Designing a minibinder for a FixG immunoglobulin-like domain

The binder covers a surface of strands and loops, with a hydrophobic patch and two acidic loops, on the FixG C-terminal immunoglobulin-like domain-containing protein from a Cytophagales bacterium. It is a 77-residue minibinder that meets this surface with two helices.

Target sequence: MVSLLLLRSDVETSILRTPGMTYQVREDGRISNLYNVSMLNKTTEELPLRLELVSPAGELSWVGDGISHVEQQASAEGTLFMIIDKQNLNPMKTEVEVAVYRGEELIETVKTNFMGPF

Starting binder: DAIMLIVIRLIIGLEPIIYRMRQEIARLEREGSPAARRRARRLRRIISGLKSIIRALERFLKAYSRLRRAAQQEQQQ

This is the structural model for those sequences.
């Protein structure tokens, strides 16, 4: 218990589908969902933070500049598309796993849902 | 932010239209008649215009998000 508390204290990441939005079909035929992202930096130094889609195979695309650094003791918010080929989706709902990196260091993994077609 | 969502909805509304037009172009090219080729050329011009609009909207979102971030940082100082 104690070591788990120590490991989870640095950054808190929230990735949730934007309310009122379902899936969309892109010009290339891939499926996309829109997400609201919030990243809280609990440390005393500015952190360079990066997201990678681990599972399923796909792409993350920020709306605008996105989140690349978060100031000490502060939060940052952004909006992004997750873009996944239909062949990599389960019918209707697929669990998505996103890795959060500080430089090359994996600091947490976040799970969320992806809405797709039947 | 309402402004970002409105612009995002415009972009996502245009993307499936382009997708369906690309599917129609592929069909017309397989047909190969002179009329099909003329229609395919018209559709390509329309797609080019729609993609230009999408690029402008994406540039707006980038600029808008930068302005909002700068305003938030100034208020925190």
């Amino acid at each position: 218990m104690v070591s788990l508390l120590l490991l989870r204290s640095d950054v808190e990441t929230s990735i949730l589908r934007t309310p009122g939005m379902t899936y969309q079909v892109r010009e290339d035929g891939r499926i996309s969902n829109l997400y609201n992202v919030s990243m809280l930096n609990k440390t005393t130094e500015e952190l360079p933070l990066r997201l990678e889609l681990v599972s399923p195979a796909g792409e993350l695309s920020w709306v605008g500049d996105g989140i690349s650094h978060v100031e000490q003791q502060a939060s940052a918010e952004g909006t992004l598309f997750m873009i996944i080929d239909k062949q990599n989706l389960n019918p209707m709902k697929t669990e998505v796993e996103v890795a959060v990196y500080r430089g090359e260091e994996l600091i947490e993994t976040v799970k969320t849902n992806f809405m797709g077609p039947f | 932010d309402a402004i970002m969502l409105i612009v995002i909805r415009l972009i996502i509304g245009l993307e499936p239209i382009i997708y369906r037009m690309r599917q129609e172009i592929a069909r017309l090219e397989r047909e190969g008649s002179p009329a099909a080729r003329r229609r395919a050329r018209r559709l390509r011009r329309i797609i080019s215009g729609l993609k230009s609009i999408i690029r402008a909207l994406e540039r707006f979102l980038k600029a808008y998000s930068r302005l909002r971030r700068a305003a938030q940082q100034e208020q925190q100082q």

All structures and outcomes here are a computer model's predictions about binding, and none has been measured. Each round makes one replacement in the binder and compares it with the reference, the best design so far, beginning with the starting binder.

Round 1. Q: Binder L61, on helix 2, rests against target V63. Would L61F disrupt binding? A: Yes, predicted binding is severely disrupted. The model cannot place the variant reliably, perhaps because the aromatic ring is too bulky for the space beside V63.

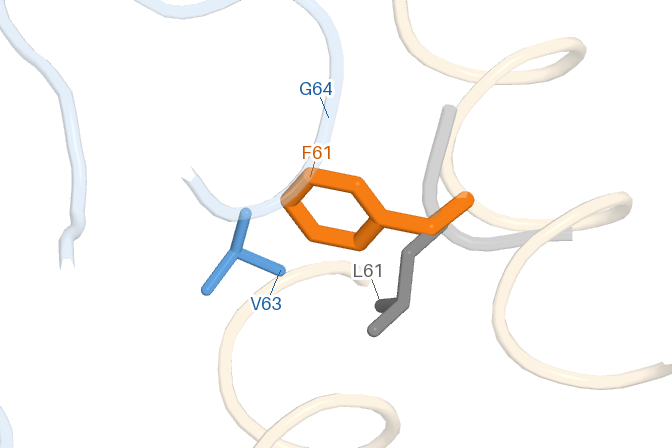
L61F near target V63 and G64, with the old side chain in gray, the new one in orange and target residues in blue. The close-ups each come from a single predicted structure, whose polar contacts are dashed; the description keeps to bonds found in a majority of the models.

Round 2. Q: Binder E15, on helix 1, touches target R26 and hydrogen-bonds to the backbone of target E27, close to that residue's negative charge. Is E15N predicted to improve on the reference? A: No, it is a step backward, with no dependable bound structure. Removing the like charge is apparently not enough, and the shorter asparagine may fail to reach glutamate's partners.

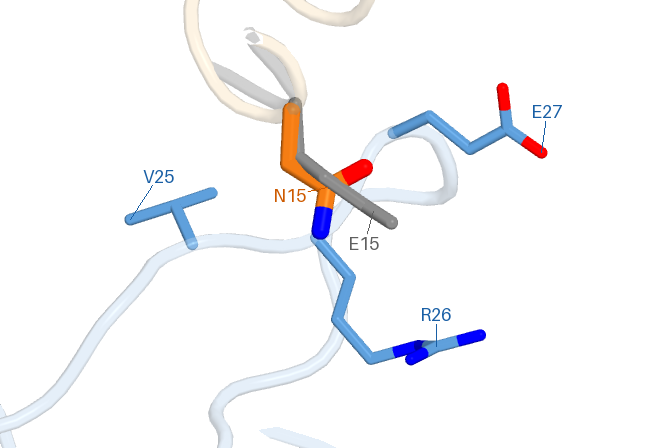
E15N beside target V25, R26 and E27.

Round 3. Q: Binder P16, on helix 1, only grazes target V25. Would P16S be a gain or a loss for binding? A: A predicted loss, and the binder's placement becomes uncertain. So faint a contact does not explain this, though proline may shape the helix in a useful way.

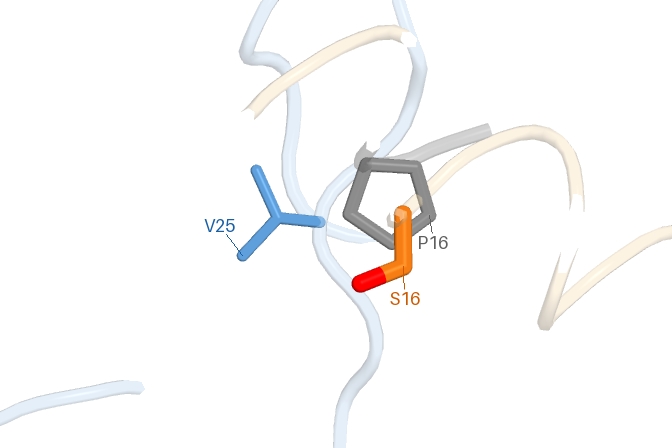
P16S beside target V25.

Round 4. Q: Binder R69, on helix 2, hydrogen-bonds to the backbone of target G66. If R69Q were made, would binding suffer? A: Yes, it is expected to suffer badly. No convincing complex emerges. Glutamine can donate hydrogen bonds, but it probably lacks the reach or charge to hold this acidic loop.

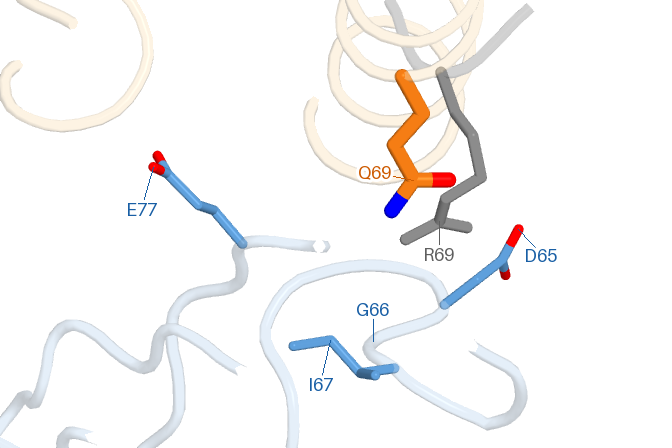
R69Q with target D65, G66, I67 and E77.

Round 5. Q: Binder I18, on helix 1, lies against target E27. If we swap in I18Y, does the binder hold on any differently? A: Yes, it loses much of its predicted hold. The model finds no trustworthy arrangement, possibly because the large ring crowds the loop carrying E27.

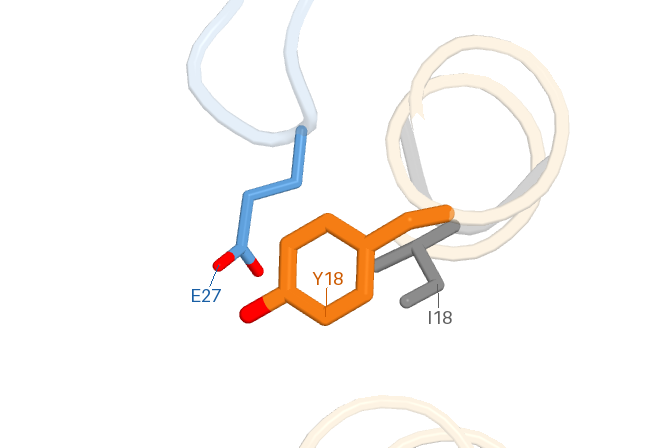
I18Y overlaid on the reference pose, near target E27.

Round 6. Q: Binder R69 still reaches the backbone of target G66. Hypothetically, would R69L make binding worse or better? A: Far worse in the model, which settles on no clear binding mode. Leucine's side chain offers neither a hydrogen bond nor a charge, so this end of helix 2 probably loses its anchor.

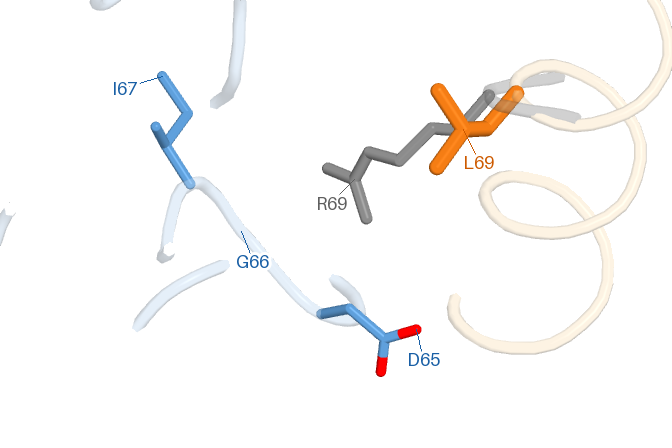
R69L with target D65, G66 and I67.

Round 7. Q: Binder R66, on helix 2, lies along target D65 and forms a salt bridge with it. Would R66Q disrupt binding? A: No, predicted binding looks undisturbed, and the reference stays. Q66 keeps the contact with D65 and hydrogen-bonds to it, which suggests that a fairly long, neutral polar residue can stand in for arginine.

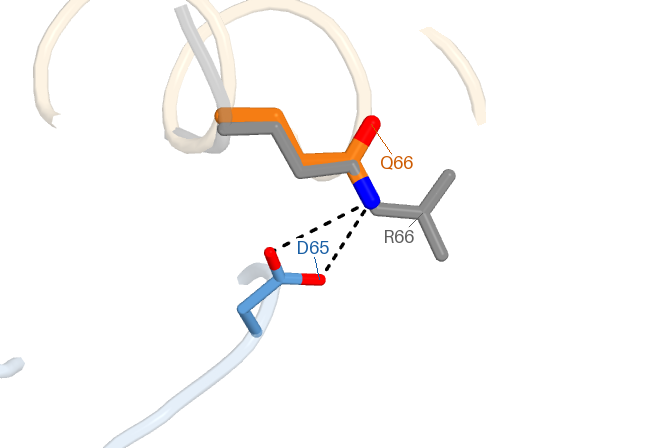
R66Q beside target D65.

Round 8. Q: Binder L61 contacts target V63. Is the L61A variant predicted to be an improvement on the reference? A: No, it is roughly equal and is not kept. A61 only brushes target V63 and G64, while binder R22 gains close contact with target E27. Together with L61F, this suggests that the position can spare bulk more easily than accept it.

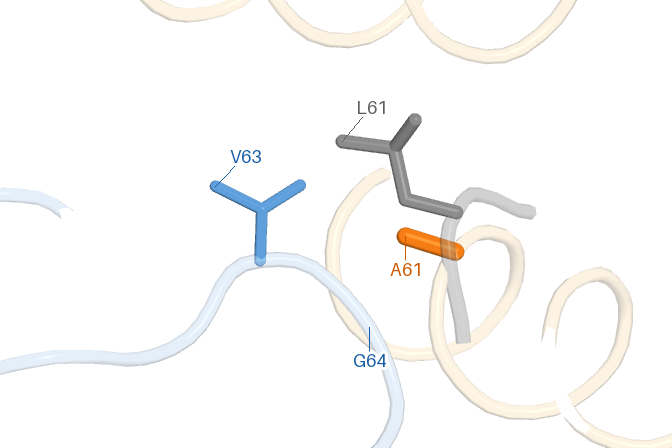
L61A near target V63 and G64.

Round 9. Q: Binder E15 touches target R26 and bonds to the backbone of the similarly charged target E27. Would E15R be a gain or a loss? A: A large predicted gain, and this variant becomes the reference. R15 lies against both residues and forms a salt bridge with E27, while binder R22 and K51 lose their bridges to it. Turning repulsion into attraction with a long side chain seems to outweigh both those losses and the nearby positive charge of R26.

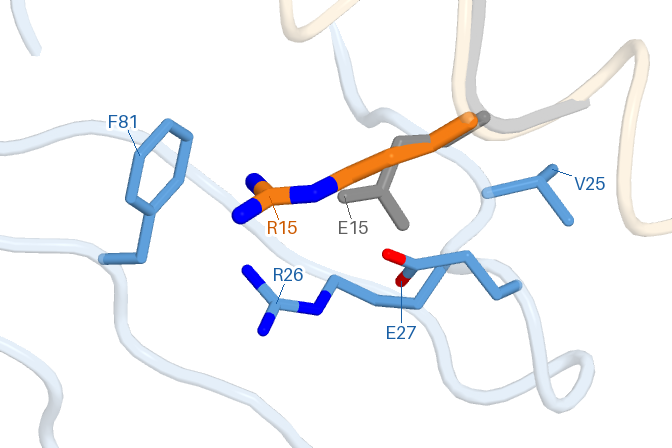
E15R among target V25, R26, E27 and F81.

Round 10. Q: Binder S65, on helix 2, makes only glancing contact with target G64 and D65. If S65Y were made, would binding suffer? A: Yes, computed binding suffers greatly, and the variant cannot be positioned with confidence. The helix may pass too close to the loop to leave room for tyrosine.

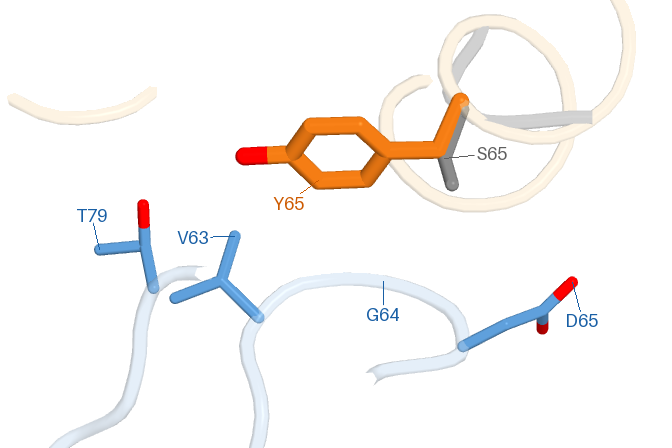
S65Y overlaid on the reference pose, with target V63, G64, D65 and T79.

Round 11. Q: In the current reference, binder R69 forms a salt bridge with target D65. With R69Y swapped in, does the binder hold on any differently? A: Yes, its modelled hold weakens sharply, leaving no reliable complex. Tyrosine is long and can hydrogen-bond, so the missing ingredient may be arginine's charge or flexibility.

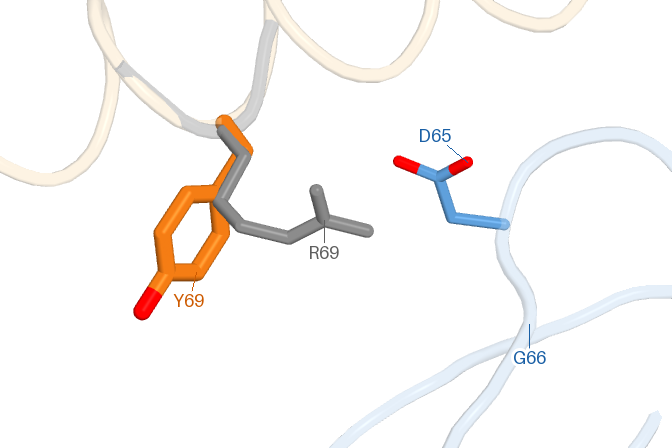
R69Y overlaid on the reference pose, near target D65 and G66.

Round 12. Q: Binder Y19, on helix 1, spreads across target V25, E27, D28 and G29. Would Y19D make the binder worse or better? A: Much worse, by prediction, with no well-defined placement. Aspartate probably gives up the ring's broad contact while bringing negative charge to an already acidic loop.

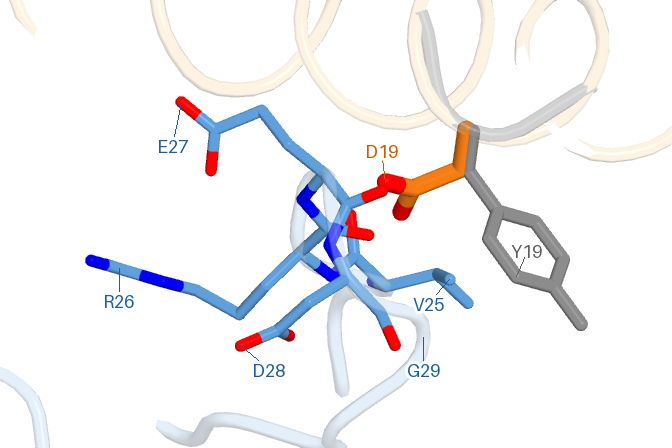
Y19D overlaid on the reference pose, with target V25 through G29.

Round 13. Q: Binder R66 still touches target D65 and pairs with its charge. Would R66N disrupt binding? A: Yes, predicted binding is heavily disrupted. N66 touches and hydrogen-bonds to D65, and binder K62 gains a salt bridge to it. These contacts do not explain the drop, since glutamine bonds similarly at no cost. Asparagine's shorter reach may matter, although the glutamine variant also lacks E15R.

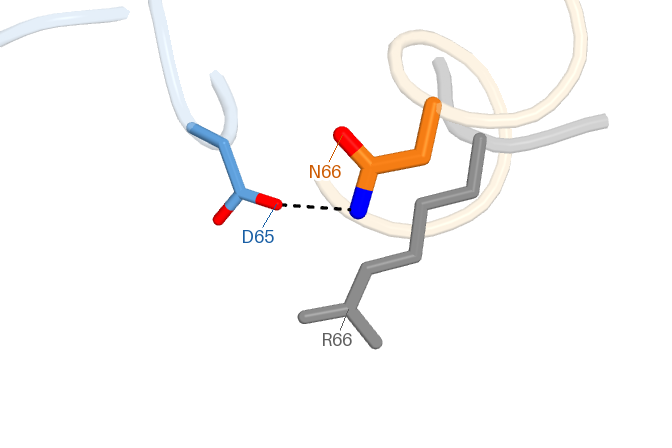
R66N beside target D65.

Round 14. Q: Starting again from the salt bridge between binder R66 and target D65, is R66K predicted to improve on the reference? A: Yes, it is an improvement, and it joins E15R in the new reference. K66 touches D65 without a salt bridge, while binder S65 and R69 gain hydrogen bonds to the backbones of target D65 and G66, respectively. The benefit may be indirect, with the slimmer lysine letting its neighbors settle against the loop.

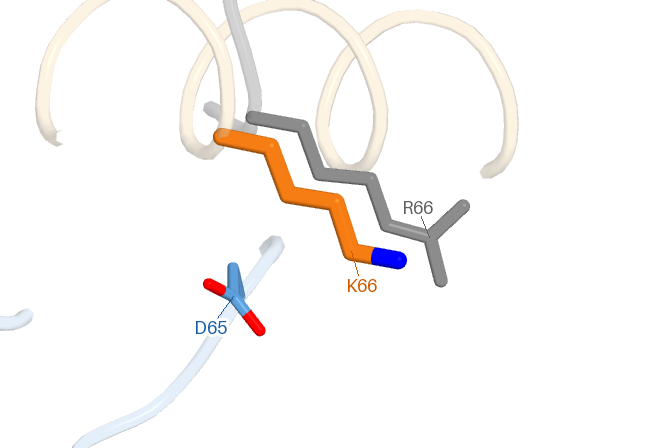
R66K beside target D65.

Round 15. Q: Binder P16 remains in faint contact with target V25. Would P16Q be a gain or a loss? A: A large predicted loss. Q16 just skims target Q24 and V25, while binder R9 and I12 lose contact with target M21, and binder Y19 with target D28. As with serine, removing proline may alter the shape of helix 1 and shift its other contacts.

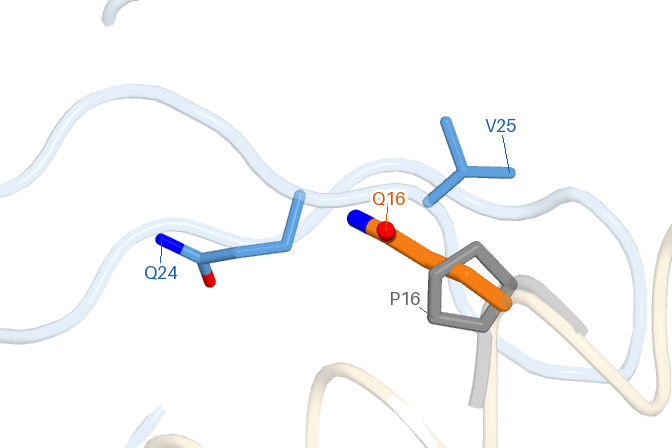
P16Q near target Q24 and V25.

Round 16. Q: Binder R9, on helix 1, leans on target M21. If R9Q were made, would binding suffer? A: No, it is expected to hold steady, and the reference is unchanged. Q9 also meets M21, so this contact probably depends on the side chain's carbon stem more than its charge.

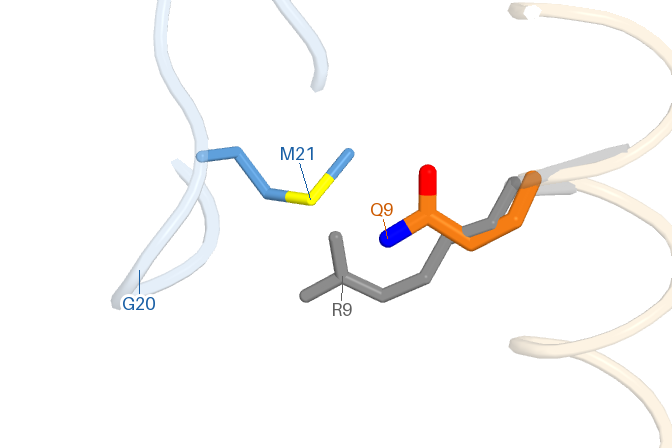
R9Q near target G20 and M21.

Round 17. Q: Binder R69 now hydrogen-bonds to the backbones of target D65, G66 and E77 and forms a salt bridge with D65. If we swap R69L into this reference, does the binder hold on any differently? A: Yes, it loses much of its predicted hold, and its position is again unresolved. Leucine's side chain can make none of these polar links, which likely accounts for the loss.

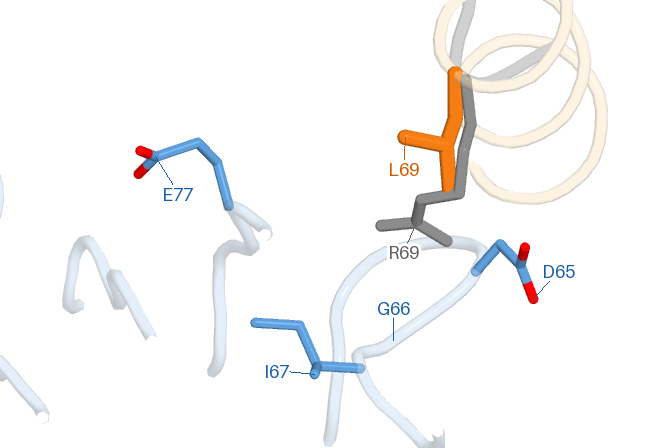
R69L overlaid on the reference pose, with target D65, G66, I67 and E77.

The best design overall carries E15R and R66K. It is predicted to bind far better than the starting binder, and its interface is modelled with confidence.

Final binder: DAIMLIVIRLIIGLRPIIYRMRQEIARLEREGSPAARRRARRLRRIISGLKSIIRALERFLKAYSKLRRAAQQEQQQ

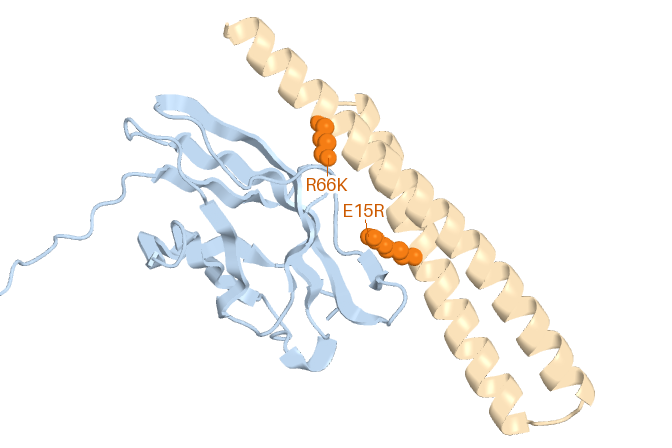
The whole final complex, with the target in pale blue, the binder in pale orange and the side chains changed by E15R and R66K as orange spheres.

For this target, the predictions favor a binder that meets each acidic loop with a long, positively charged side chain. On helix 1, arginine at 15 pairs with target E27, and tyrosine at 19 covers the surrounding loop. On helix 2, arginine at 69 engages target D65 and nearby backbone, and glutamine, leucine and tyrosine all fare far worse there. Binder position 66 does best with lysine and does not appear to need a salt bridge of its own.

Binder I8 and I12 cover the hydrophobic patch formed by target M21, L34, V63 and F81, although no round tests them. Glutamine at binder position 9 and alanine at 61 are each tolerated without predicted benefit.

The predictions also favor keeping proline at binder position 16, despite its slight contact. They argue against aromatic rings at 18, 61 and 65, the short asparagine at 15 or 66, and aspartate at 19 beside the target's own acidic residues.